# A Nanobody on a LexA-Family Protein: Reading an Interface Swap by Swap

Target, a LexA family transcriptional regulator from Enterobacterales (possibly one domain of it): MGFPSPAADYTEKPISLDALCIHKPHATYFMRAGQAYLRAGIQKGATLVVDASVKPFDGSIVIVALGGEFVVKRLRLHPAPALLPLDYAGTPVPIDLDDMDENNATRIFGVMTYCVNDMRTAEFDDTPYGIDS

Starting binder, a nanobody of 118 residues: QVQLQESGGGLVQPGGSLRLSCIASGRTSSIFAVGWFRQVPGKERTFVSGINFIIDSTYYVNSVKGRFTISRDRAKNTVYLQMNSLKPEDTAVYYCAALAQYSDEFYWGQGTQVTVSS

Modelled complex:
């Protein structure tokens, strides 16, 4: 006769998106995706969680001043630093993170950490490649 | 919704100084970064200086480093660009832009003209 062990007393806390996504509330900001970036898993109207205190890393999605505007790009650090489009098919733009030349001025203002898509209004990349051409 | 208004532009001699202001109104507490940009006619707009409100970082392009200073007056919802030792090459329309929480837009002012000539 074996005694049943008590079920492991796993008292689960209720899941909260704030608890999952916001590790540094004082450095975390929310934005809306004004367009879809479907290959990055970002739907139009998604809530984007941006942490201005996170050090950018290889593959991170960054808000950056590039050329004459603020833009959202993917950072590549290897083999050399460059910015890539999120939603595909662009040539990497080489950057120098240690030098702020006016012609190539690039400054990272935050790292996206999470994306919350509203699946009720989901947009999918279901358009065949090369449509209309 | 955030509205930005630049002021402080004008005509100045080389070596002179100007202070630009970017006054924010509306949902100003949502702003987490501001950048200054400038545009010479016939050329693309370029980044000049920026401030990240969250980590209190300031950024400058090399051509203005040591001459320009970006700062913030939180109580007045204003970001300043102090421009010293001005050169003819600094002649441009200067714009401020803001990054704001809960927005799918980047907010822009209408610009202020800075002219550096003798």
């Amino acid at each position: 006769m074996g005694f049943p062990s008590p079920a492991a007393d796993y008292t689960e806390k209720p899941i909260s998106l704030d608890a999952l996504c916001i590790h540094k509330p004082h450095a975390t900001y929310f934005m809306r995706a004004g367009q879809a970036y479907l290959r990055a898993g970002i739907q139009k109207g998604a809530t984007l969680v941006v942490d201005a205190s996170v050090k950018p890393f290889d593959g991170s999605i960054v808000i950056v001043a590039l050329g004459g505007e603020f833009v959202v790009k993917r950072l590549r650090l290897h083999p050399a630093p460059a910015l890539l489009p999120l939603d595909y098919a662009g040539t990497p733009v080489p950057i120098d993170l240690d030098d702020m030349d006016e012609n190539n001025a690039t400054r990272i203002f935050g790292v996206m950490t999470y994306c919350v898509n509203d699946m009720r209004t989901a947009e999918f990349d279901d358009t065949p490649y090369g449509i209309d051409s | 919704q955030v509205q930005l208004q630049e002021s402080g532009g004008g005509l100045v001699q080389p070596g002179g100084s100007l202070r630009l202001s970017c006054i924010a109104s509306g949902r100003t507490s949502s702003i987490f970064a501001v950048g200054w940009f400038r545009q010479v006619p016939g050329k693309e707009r370029t980044f000049v200086s920026g401030i990240n409100f969250i980590i209190d970082s300031t950024y400058y392009v090399n051509s203005v480093k040591g001459r320009f200073t970006i700062s913030r007056d939180r109580a007045k919802n204003t970001v300043y660009l102090q421009m010293n030792s001005l050169k003819p090459e600094d002649t441009a329309v200067y714009y401020c832009a803001a990054l704001a929480q809960y927005s799918d837009e980047f907010y822009w002012g209408q610009g202020t003209q800075v002219t550096v000539s003798s």

Residues are numbered sequentially along each chain as shown, not by an antibody numbering scheme.

## The site

The nanobody faces a patch of the target with a greasy middle and a more polar rim. The middle is built mostly from strand residues: Y29, M31, A33, L48, V50, I63, F70, V72, F109 and M112. Around it run loops that include G34 to Y37, A52 and S53, G67 and G68, and E102 to I108. Loops like these expose backbone groups that a binder can hydrogen-bond, and R32 and E102 add charge.

In the starting design, all three binder loops (CDR1, CDR2 and CDR3) reach the target, and so does the framework, where F37, R45 and F47 lie along G67 to F70 and neighbouring residues. Every structure and every outcome below comes from computation; nothing here has been measured in a laboratory. Each round applies its swaps to the parent, meaning the best design so far.

## The loop bases and the CDR3 contact surface

Round 1 makes V34Q/G50S. The pair is far inferior by the score, so the parent stays. V34, in CDR1, only grazes the target's F70, and G50, at the start of CDR2, has no lasting contact. With the swaps in place, the model offers no interface reliable enough to read. Polar glutamine may suit the neighbourhood of F70 less well than valine, but the two swaps came together and neither can be blamed alone.

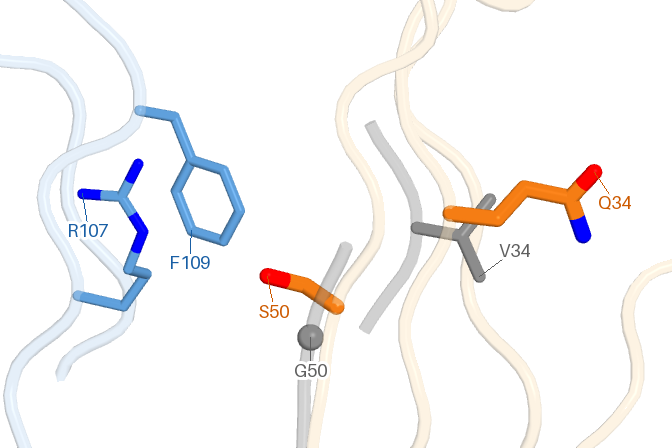
V34Q/G50S near the target's R107 and F109, with old side chains in gray, new ones in orange and target residues in blue. The close-ups each come from a single predicted structure, whose polar contacts are dashed; the text goes by what most predictions agree on, which may be fewer bonds.

Round 2 makes D104F, in CDR3. It is predicted to weaken binding, and the parent is kept. D104 sits against the target's R32 and G34; for F104 the model again gives no trustworthy placement. A likely reason is charge: aspartate is negative and R32 positive, and phenylalanine cannot replace that attraction.

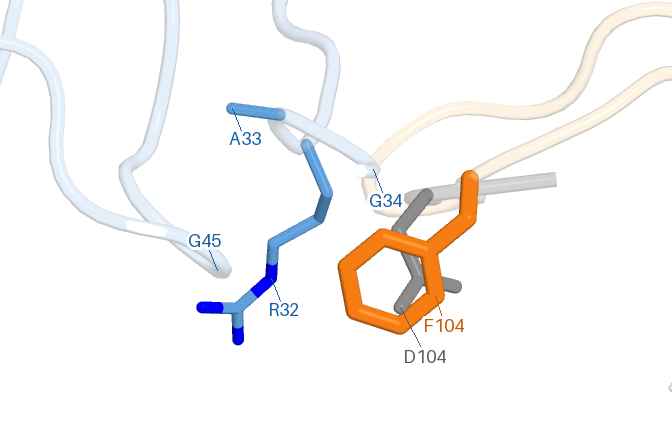
D104F beside the target's R32, A33, G34 and G45.

Round 3 makes Q101F, also in CDR3. The predicted effect is strongly negative, and the parent does not change. Q101 rests against the target's Y29, while F101 has no dependable pose. The contacts do not explain the size of the drop, since an aromatic ring beside a tyrosine is not an obvious mismatch.

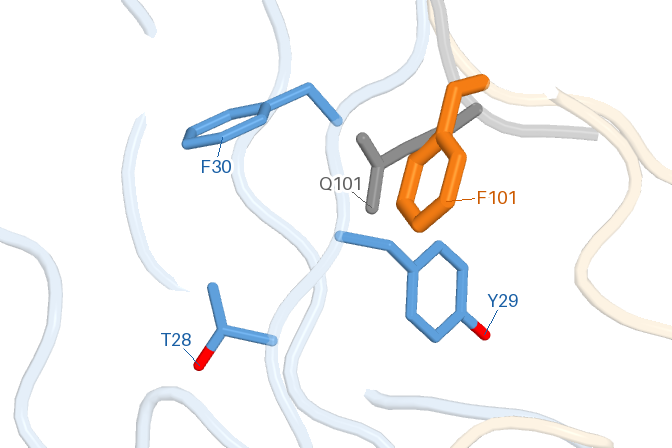
Q101F beside the target's T28, Y29 and F30.

Round 4 makes F106N, near the end of CDR3. The new design is expected to be a much stronger binder, and it becomes the parent. F106 lies against the target's M31 and F70. N106 gives up M31 but stays on F70, and its side chain now hydrogen-bonds to F70's backbone. Elsewhere, N52 gains contact with F109 and V61 loses E102. The new polar bond probably matters more than the lost greasy contact.

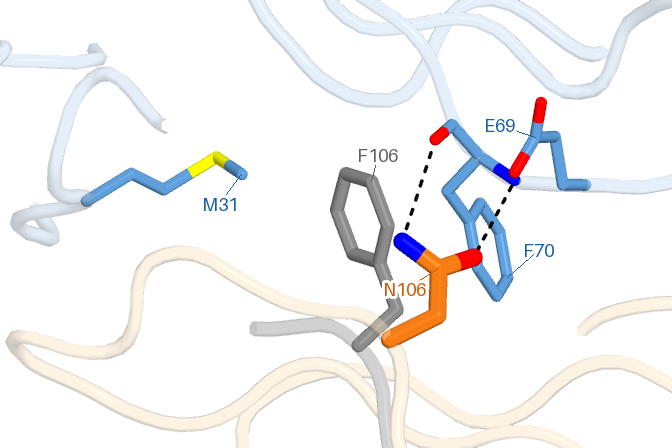
F106N beside the target's M31, E69 and F70.

Round 5 makes L99F, in the middle of CDR3. It is far inferior by the score, so the F106N design remains the parent. On paper the swap looks generous: L99 touches F70, whereas F99 reaches M31, I63, F70 and V72. Yet other contacts disappear, including the backbone pairing of S103 with the target's R32, N52's contact with F109 and F37's with A65. Perhaps the larger ring disturbs its neighbours; more contact at one position is not a better interface overall.

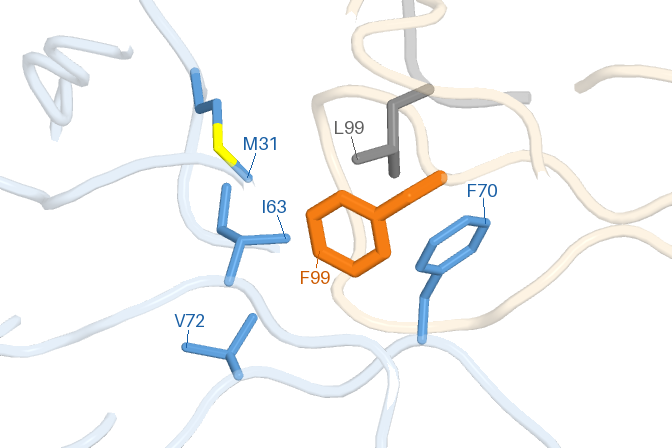
L99F beside the target's M31, I63, F70 and V72.

## The CDR2 tip and the centre of CDR3

Round 6 makes I54P/S57R, both in CDR2. The pair is predicted to strengthen binding and is carried forward. P54 keeps the contacts I54 had, with the target's A27, Y29 and A52. S57 has no lasting contact, and R57 only brushes A52 and N103. D104 gains a side-chain hydrogen bond to the backbone of G34, though S103 is still without its pairing to R32 and N52 loses F109. These contacts do not clearly account for the gain, and this round cannot divide the credit.

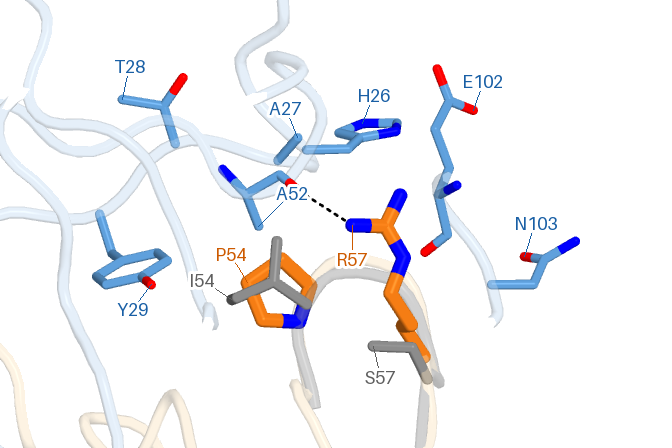
I54P/S57R near the target's H26, A27, T28, Y29, A52, E102 and N103.

Round 7 makes S103I, at the centre of CDR3. It is superior by the score and becomes the parent. S103 lightly touches the target's M31 and R32. I103 settles among M31, A33, L48, V72 and M112, and its backbone pairs with R32. F32 also gains V50 and A52, while Q101 loses Y29 and A97 loses F70. The simplest reading is that a greasy side chain suits a greasy pocket better than a small polar one does.

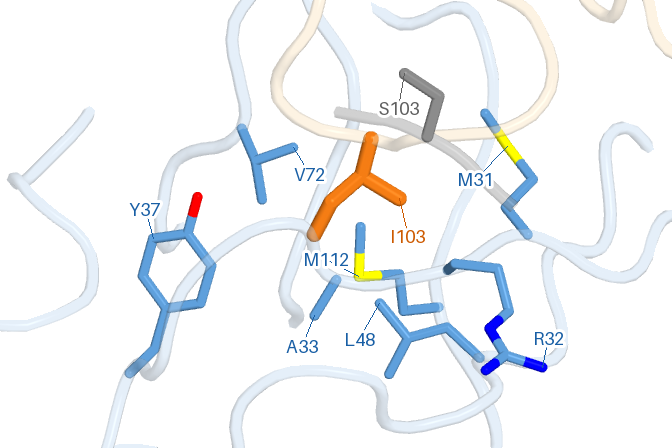
S103I among the target's M31, R32, A33, Y37, L48, V72 and M112, with the old binder laid onto the new pose.

Round 8 makes I103F at the same position. The predicted effect is neutral, and I103 stays. F103 keeps every contact of I103, including the backbone pairing, and adds the target's R32 and Y37; Y59 loses A105. Both side chains are hydrophobic, which may be what this spot chiefly asks for.

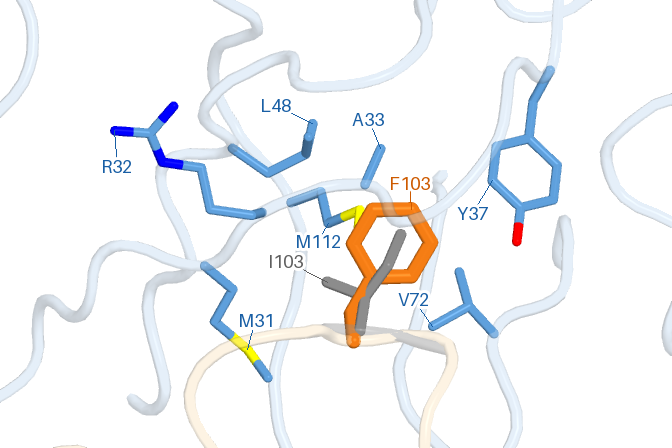
I103F among the target's M31, R32, A33, Y37, L48, V72 and M112.

## CDR2 and CDR3 along the target's loops

Round 9 makes P54G. By the score it is level with the parent, which is retained. P54 lies against the target's A27, Y29 and A52. G54 has no side chain to do so, but its backbone hydrogen-bonds to Y29. Meanwhile I31 loses its own backbone bond to Y29, and I103 loses M112. The new bond may offset some of the lost contact.

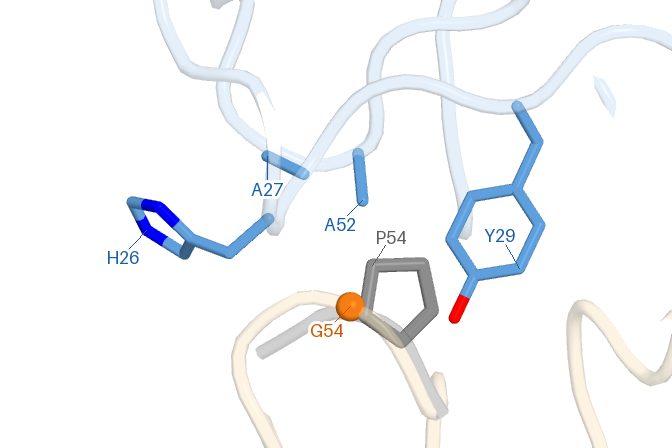
P54G beside the target's H26, A27, Y29 and A52.

Round 10 makes R57A/Y59K. The pair is expected to bind about as well as the parent, which is kept. R57 merely skims the target's A52, E102 and A105, and A57 touches nothing lastingly. Y59 lies against A105, T106, I108 and F109, and its side chain bonds to I108's backbone. K59 keeps that bond and F109. Lysine is long and polar, which may be why it can stand in for tyrosine here.

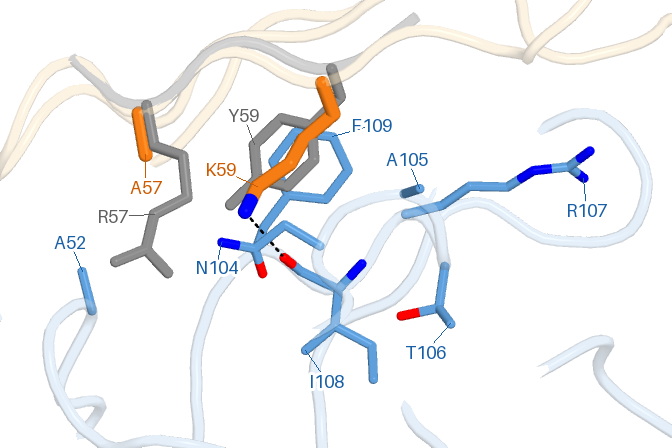
R57A/Y59K beside the target's A52, N104, A105, T106, R107, I108 and F109.

Round 11 makes Y102N, in CDR3. It is neither superior nor inferior by the score, so Y102 remains. Y102 covers the target's R32, A33 and G34. N102 trades that for a side-chain hydrogen bond to G34's backbone, while I103 gains I63 but loses A33 and M112. A polar bond seems to compensate for the smaller surface.

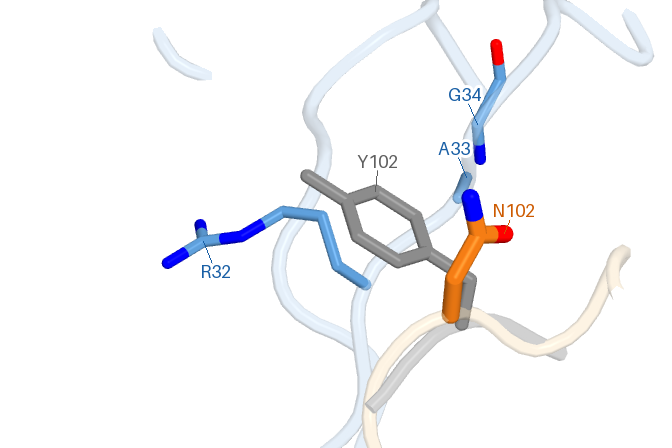
Y102N beside the target's R32, A33 and G34.

## The CDR2 floor and the CDR1 tip

Round 12 makes N52R/R57L. The pair is predicted to weaken binding, and the parent holds. The side chain of N52 hydrogen-bonds to the backbone of the target's F109. R52 lies against A52 and F109 without that bond, and L57 has no lasting contact. F32 also loses the target's A52, and P54 loses A27. Arginine's bulk and charge may fit poorly at 52, but the swap at 57 clouds the case.

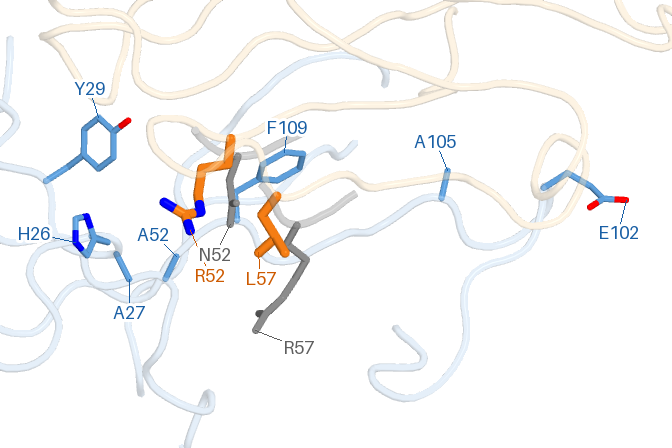
N52R/R57L near the target's H26, A27, Y29, A52, E102, A105 and F109.

Round 13 makes R57K. No real change is predicted, and R57 stays. Its light touches on the target's A52, E102 and A105 give way to an equally light one on T106. Both side chains are long and positive, so a similar result is unsurprising.

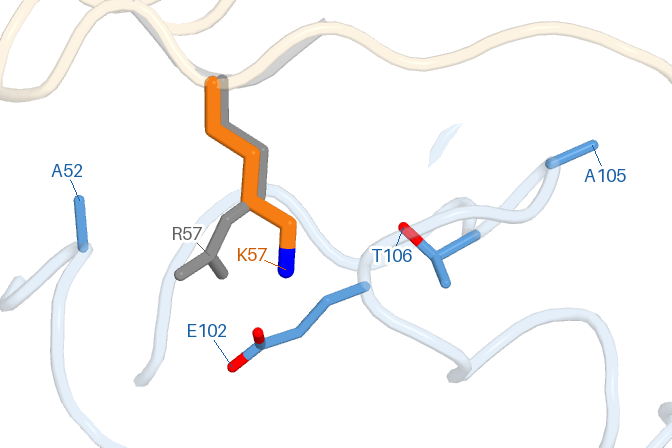
R57K beside the target's A52, E102, A105 and T106.

Round 14 makes G35A/Y59A. The predicted effect is again neutral, with the parent unchanged. G35, in CDR1, only skirts the target's F70, whereas A35 rests on it. A59 keeps T106 and F109 but loses A105, I108 and the bond to I108's backbone. The small gain at 35 might mask a small loss at 59; the pair cannot settle that.

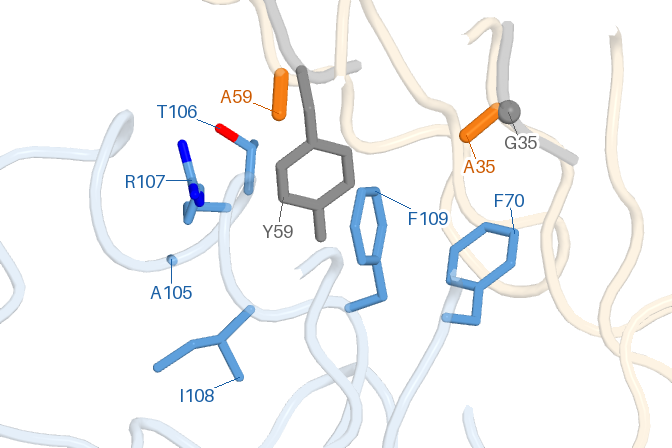
G35A/Y59A beside the target's F70, A105, T106, R107, I108 and F109.

Round 15 makes N52G. It is expected to be neither a stronger nor a weaker binder, and N52 is kept. G52 loses the side-chain bond to F109's backbone and just grazes that residue; F32 loses the target's A52 and I103 loses M112. Losing the bond is therefore unlikely to explain round 12 by itself.

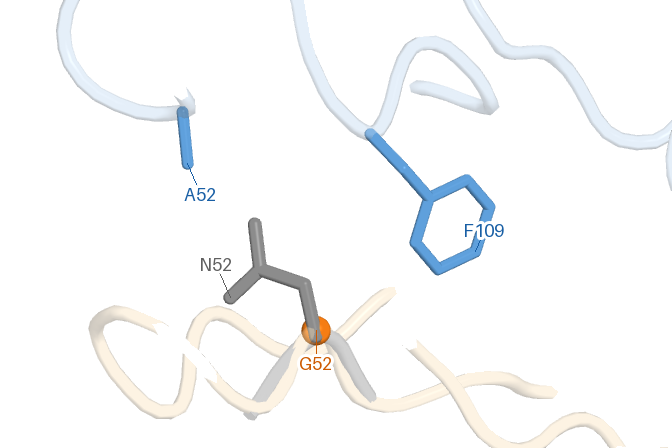
N52G beside the target's A52 and F109.

Round 16 makes I31F/F32I, at the tip of CDR1. The pair is inferior by the score, and the parent stands. I31 bonds to the target's Y29 through its backbone, and F31 has no lasting contact. F32 spans Y29, M31, V50, A52, I63 and F109, while I32 keeps only Y29 and M31. P54 also loses A27 and A52. The smaller side chain probably covers too little of the greasy surface, though the swap at 31 may contribute.

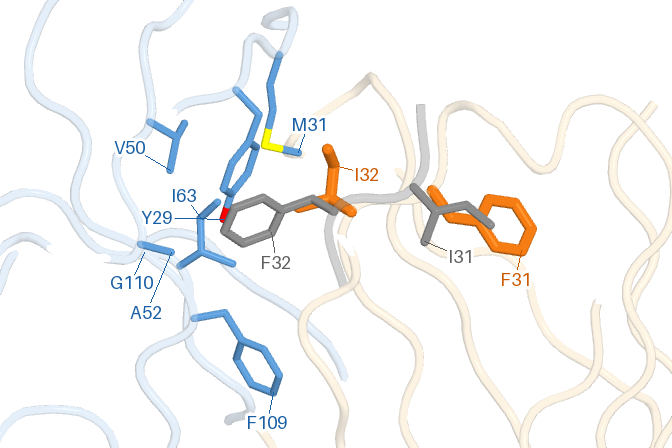
I31F/F32I among the target's Y29, M31, V50, A52, I63, F109 and G110.

The best design overall is the one from round 7, which carries F106N, I54P/S57R and S103I. It is predicted to bind far better than the starting design: QVQLQESGGGLVQPGGSLRLSCIASGRTSSIFAVGWFRQVPGKERTFVSGINFPIDRTYYVNSVKGRFTISRDRAKNTVYLQMNSLKPEDTAVYYCAALAQYIDENYWGQGTQVTVSS

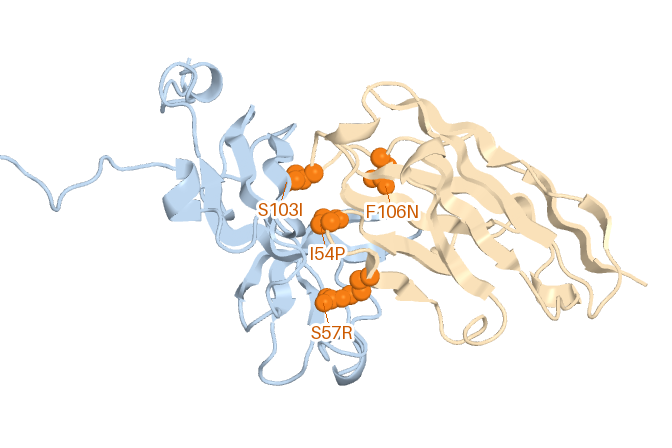
The whole final complex, with the target in pale blue, the binder in pale orange and the side chains that differ from the start as orange spheres.

## What this target wants from a binder

The predictions favor a hydrophobic core with selected polar bonds around it. At 103, in the centre of CDR3, a greasy side chain is preferred: isoleucine improves on serine, and phenylalanine does equally well. At 32, a broad aromatic looks valuable, although its only test was shared with 31. At 99, leucine is strongly preferred to phenylalanine, so filling space is not a goal in itself.

Polar groups earn their place where they meet backbone or charge. At 106, asparagine is much preferred to phenylalanine. At 104, aspartate is preferred to phenylalanine, plausibly because of R32, and in the final model it also bonds to G34, Q35 and Y37. At 101, glutamine is clearly better than phenylalanine, for reasons the contacts leave open.

Other positions look forgiving. Proline and glycine score alike at 54, as do tyrosine and asparagine at 102. Arginine and lysine are equivalent at 57, and 59 tolerates lysine or alanine in paired swaps. At 52, glycine matches asparagine, while arginine is best avoided, with the caution that it was tried only alongside R57L. V34Q/G50S is also a combination to avoid, with the blame undivided. The framework residues F37, R45, F47 and W108 touch the target in the final model but were never swapped, so keeping them is prudent rather than proven.